Reshaping a nanobody against a Finegoldia glutaredoxin domain protein

The starting design is a nanobody that sits against a glutaredoxin domain-containing protein from Finegoldia using all three CDRs and part of its framework.

Target: MKLKLYMSEKCPDCVDAIEILKNAGIDYEEINITDSMKNLKEFFTYRDNRKEFESIVKDNKVGVPMITDGKKIVFFEKLEDLRVFDED

Starting binder: QVQLVESGGGLVQAGGSLRLSCAASGFTSSIVIMNWFRRAPGKEREFVAAIRLSDGDTFYTDSVQGRFTISRDHAKNTVSLQMNSLRPEDTAVYYCAAMDFTETDAGFYWGQGTRVTVSA

The predicted pose of the binder on its target:
Amino acid sequence: MKLKLYMSEKCPDCVDAIEILKNAGIDYEEINITDSMKNLKEFFTYRDNRKEFESIVKDNKVGVPMITDGKKIVFFEKLEDLRVFDED
Amino acid sequence: QVQLVESGGGLVQAGGSLRLSCAASGFTSSIVIMNWFRRAPGKEREFVAAIRLSDGDTFYTDSVQGRFTISRDHAKNTVSLQMNSLRPEDTAVYYCAAMDFTETDAGFYWGQGTRVTVSA
């Protein structure tokens, strides 16, 4: 299962997330939303359509760093958050 | 301090056009993308268009592609949304928004919104 991390290098939480994932040897693809307008559009499609974003939008957050396998998403803070991808 | 003020909303018949403007001030280097979002009656805000300030590259939600154009005027520090071929489903409050990464949690600055009503 291929993981994607939606991020920006301008986001301190994203920089921390990348360090955590790399130190743990997690295989993932970086999707930079501020350096690619295509990536930003993909991100806003999630943000507008996914139920998981309801609290993010309510709290006026962008919603990065976000990790997805294409089915489930998590707003990543720690390695334990990846457990969501172990369940169907 | 970041301040965003929208203008240009109003009532227009289907097939018509409107141009929205967003006067922006107080930007920092952490604001690199300007956006338009909209909130239709009974719905949450949704993305409409974005422009990257460094090079003017743009992207649009599929439903407005080819009808709306986001642009900026460097001299006036404004971002505009030209809305053509308007349809009743475009009826919404339109918000100018700036992505900001200077806080612990990245967020948005919002204008007050400007109302667009498209009649059949």

Numbering is sequential along each chain, not an antibody scheme. Binder I33, F37, F47, F59 and M99 cover a helical patch made of target M37, L40, K41 and F44. In CDR3, F101 lies against target S8, K10, C11 and T34, while A106 and F108 meet the target's N60 to V62 loop. All structures and outcomes here are computed predictions of the interface, not measurements. Each trial alters the template, meaning the best design so far.

Trial 1. If R52E and T102R are introduced, binding is predicted to weaken. R52 in CDR2 hydrogen bonds to the backbone of target D35, which glutamate's side chain could not do as a donor, and T102 in CDR3 has no stable partner. The variant cannot be placed reliably, so that explanation is tentative.

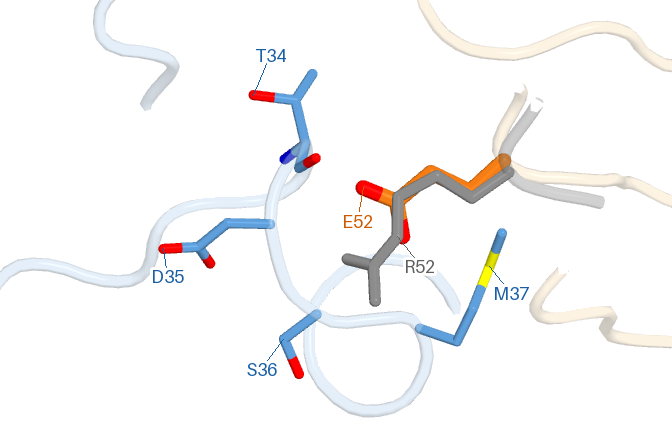
R52E near target T34, D35, S36 and M37, with the old side chain gray, the new one orange and the target blue. Throughout, dashed lines are the polar contacts of just the one model drawn; only those that persist from model to model count as bonds in the text.

Trial 2. The D57W, T104H variant is predicted to engage the target less strongly than the template. In CDR3, histidine turns a faint contact with target D13 into a hydrogen bond. In CDR2, however, D57 rests against target M37 and tryptophan only grazes it, a loss that may outweigh the gain.

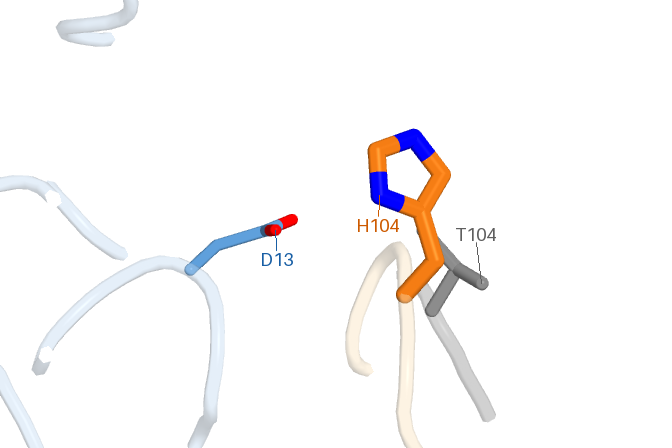
T104H beside target D13.

Trial 3. With T58S and G107R, the modelled complex binds more tightly than the template. Position 58 only brushes target M37 either way. Where glycine hardly reaches the target loop, R107 lies against target N60 and hydrogen bonds to the D59 backbone. Binder F59 also spreads onto target L40 and F44. Arginine looks the likelier contributor, though neither swap is tested alone. Both enter the template.

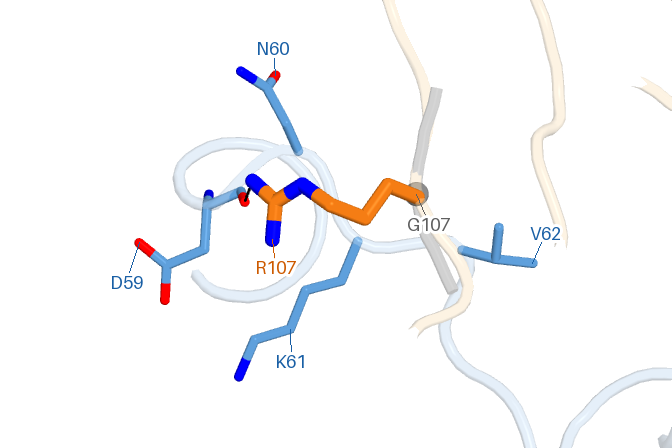
G107R beside target D59, N60, K61 and V62.

Trial 4. If M99L and R107Y go in, binding is expected to weaken greatly. M99 nestles against target L40, F44 and V62, which the shorter, branched leucine scarcely reaches. Tyrosine trades arginine's contacts with target D59 and N60 for one with K61. Either loss could matter.

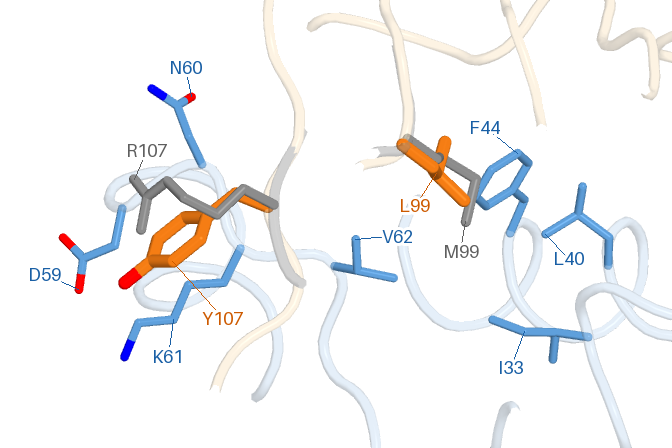
M99L and R107Y with target L40, F44 and D59 through V62.

Trial 5. The A50R, R52K variant engages the target less strongly in the prediction. R50 reaches target L40 and F44, but binder F47 and F59 lose their hold on that patch, suggesting that arginine crowds them out. Lysine keeps R52's bond to the target D35 backbone while giving up T34 and M37.

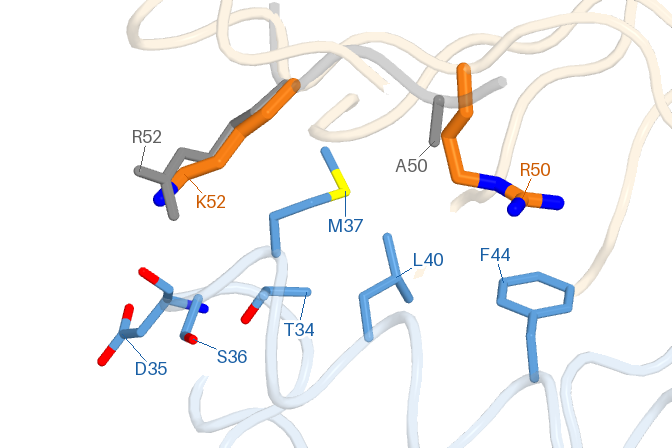
A50R and R52K with target T34 through M37, L40 and F44.

Trial 6. The complex carrying R52Y and R107S is predicted to bind far less tightly. Tyrosine lies along target T34, D35 and M37, replacing arginine's backbone bonds with one to S36. Serine only skims target N60 and loses the D59 bond. Both sites plausibly benefit from arginine's reach.

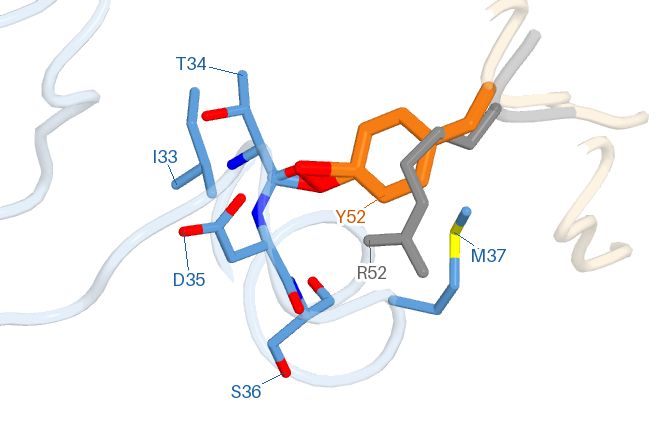
R52Y beside target I33 through M37.

Trial 7. If I33F and F108L are introduced, predicted binding weakens. The new CDR1 ring adds target I33 and M37 to existing contacts with T34 and L40. Leucine at 108 keeps target R47 and the backbone bond to N60 but loses F44 and V62, so it may be too small to bridge them.

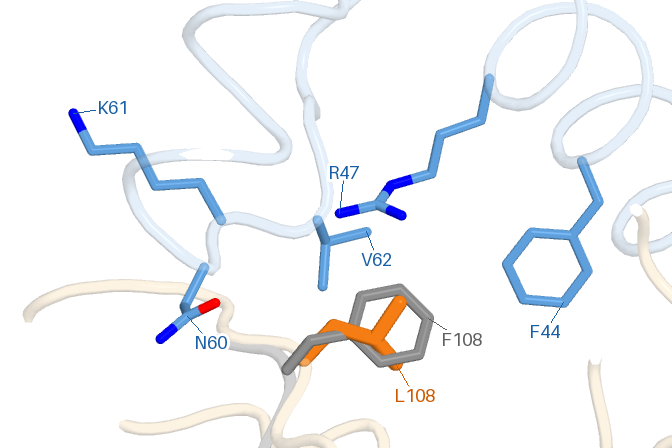
F108L among target F44, R47, N60 and V62.

Trial 8. The E103S, A106S variant is expected to engage less strongly than the template. Position 103 stays at the fringe of target P12, and S106 keeps alanine's packing and backbone bond with target V62. Binder R52 loses its bond to target T34, but the local contacts do not explain the result.

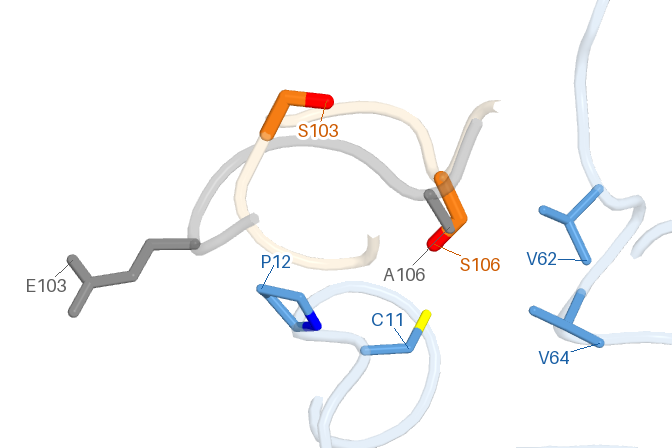
E103S and A106S with target C11, P12, V62 and V64.

Trial 9. With T102D and F108Y, the computed complex binds less tightly. Position 102 remains marginal to target K10 and P12. Tyrosine preserves phenylalanine's contacts with target R47, N60 and V62 but loses F44, perhaps because its hydroxyl fits poorly beside that nonpolar ring.

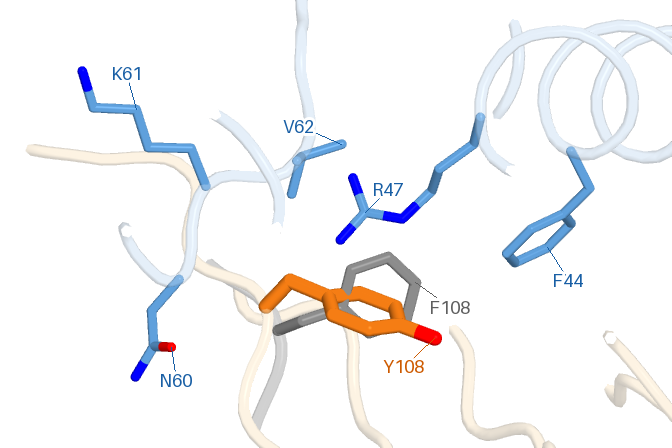
F108Y among target F44, R47, N60 and V62.

Trial 10. If F101W and F108D go in, binding is predicted to fall sharply. Tryptophan retains F101's contacts and adds target V64. Aspartate forms a salt bridge with target R47 but, like leucine and tyrosine before it, loses F44. A charge pair seems a poor substitute for that packing, although each of these F108 swaps comes with a second change.

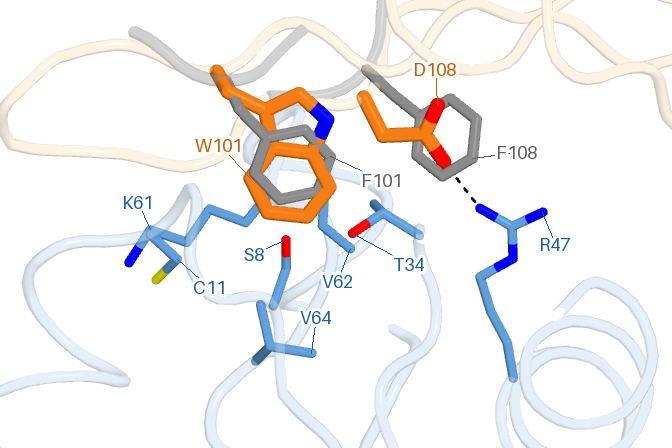
F101W and F108D with target S8, C11, T34, R47, V62 and V64.

Trial 11. The T28I, D105K variant is predicted to engage more strongly than the template. Position 28 in CDR1 has no lasting contact before or after. D105 has none in this template either, whereas lysine makes a salt bridge with target D13. That pairing may help, as may new F101 contacts with target I33 and V64, despite the loss of binder D62's bridge to target K41 and R107's bond to target D59. Both swaps are kept.

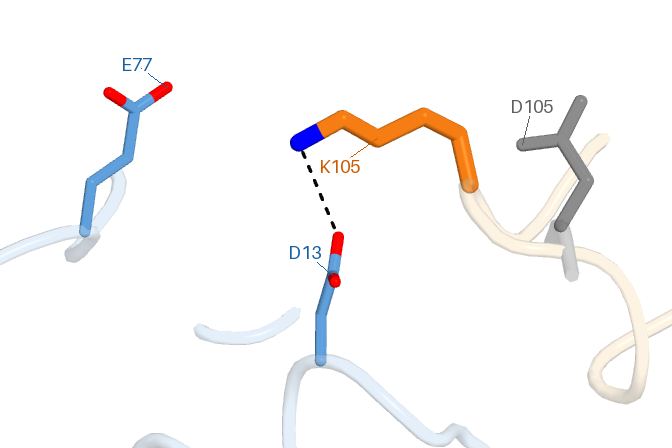
D105K with target D13 and E77.

Trial 12. The complex with D100A and E103P is modelled to bind about as tightly as the template. Position 100 has no steady partner either way, and proline, like glutamate, only grazes target P12. Gains and losses elsewhere may cancel: binder D62 regains target K41, while F101 loses target I33 and V62. The template stays unchanged.

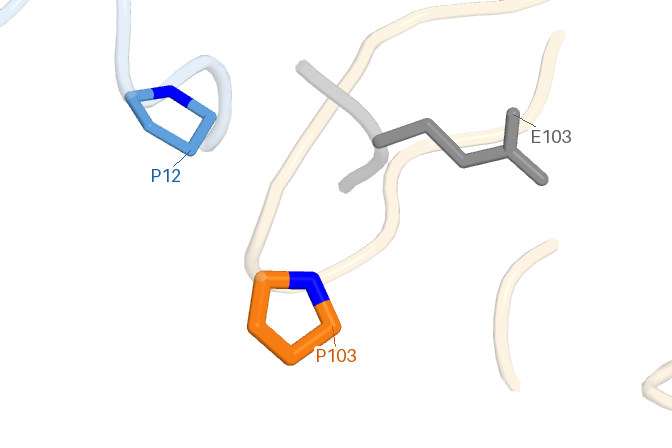
E103P near target P12, with the old binder overlaid on the new pose.

Trial 13. If E103P and T104V are introduced, binding is expected to weaken. These CDR3 positions make only glancing contact with target P12 and D13, respectively, both before and after, so the contacts offer no explanation.

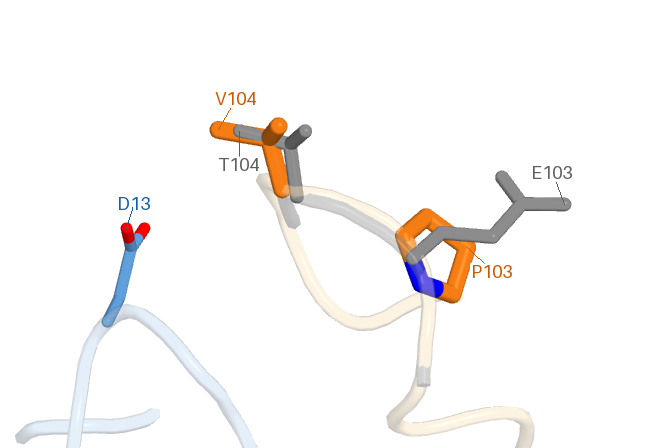
E103P and T104V near target D13.

Trial 14. The D100A, K105D variant engages the target more strongly in the prediction. Restoring aspartate removes the salt bridge to target D13, and position 100 still has no stable contact. The benefit may be indirect: binder D62 recovers target K41, M99 picks up target I33, and binder I33 shifts from target T34 to M37, although F101 loses target I33 and V62. Both swaps carry forward.

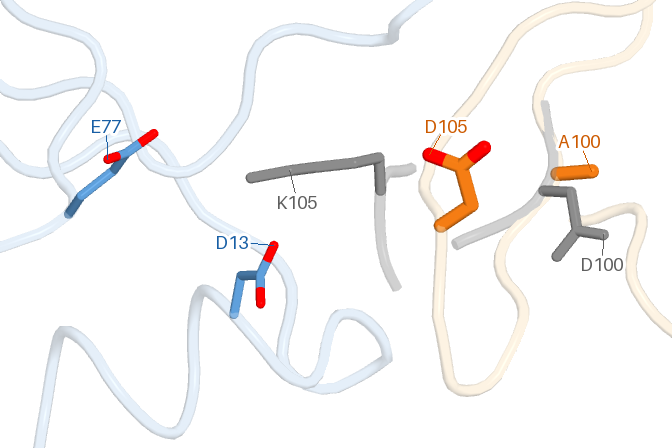
D100A and K105D with target D13 and E77.

Trial 15. With A50Y and M99Y, the complex is predicted to bind far less tightly. A50 sits at the edge of target M37, and M99 fits against target I33, L40 and V62. Two bulky rings may overfill this space, but the variant has no dependable pose to confirm it.

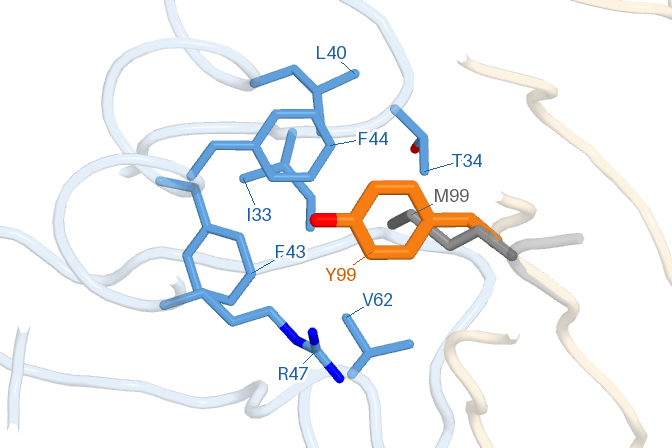
M99Y among target I33, L40, F44 and V62.

Trial 16. If T102M and R107H go in, computed binding weakens. Methionine, like threonine, only brushes target P12. Histidine keeps arginine's contact with target N60 and adds a bond to its backbone, while binder M99 loses target I33. These changes do not clearly account for the drop.

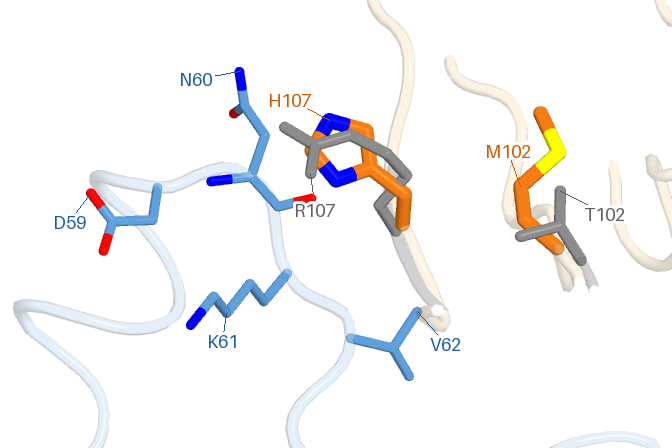
T102M and R107H with target D59 through V62.

The best design overall comes from trial 14. It differs from the start by T28I, T58S, D100A and G107R, and is predicted to bind far better, with a confidently modelled interface.

Final binder: QVQLVESGGGLVQAGGSLRLSCAASGFISSIVIMNWFRRAPGKEREFVAAIRLSDGDSFYTDSVQGRFTISRDHAKNTVSLQMNSLRPEDTAVYYCAAMAFTETDARFYWGQGTRVTVSA

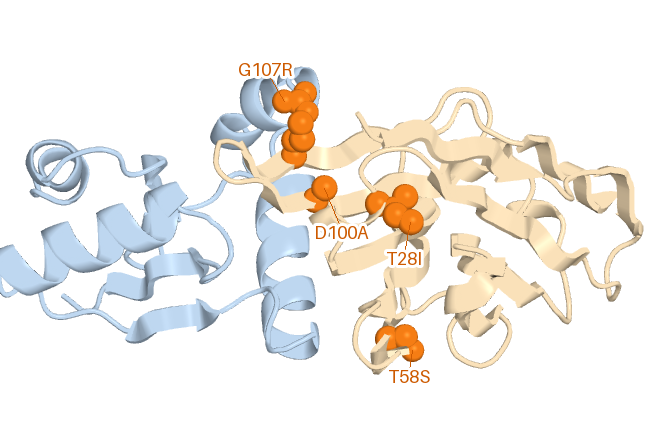
The final complex, with the target pale blue, the binder pale orange and side chains that differ from the start as orange spheres.

For this target, the predictions favor nonpolar coverage of its M37, L40 and F44 patch and nearby V62, supplied by binder I33, F47, F59, a flexible methionine at 99 and phenylalanine at 108. Aromatic F101 covers the target's S8, K10 and C11. Around that core, they favor arginine at 52 to bond with the target T34 and D35 backbone, an acidic D62 facing target K41, and a small A106 followed by a long R107 along the target's N60 to V62 loop, where binder 106 and 108 make backbone bonds and W110 bonds to target N60.

Because the swaps come in pairs, the cautions are inferences. The predictions disfavor replacing R52, M99, R107 or F108, or adding bulk at binder position 50. They also give little reason to chase a new salt bridge or hydrogen bond when it comes at the expense of existing packing.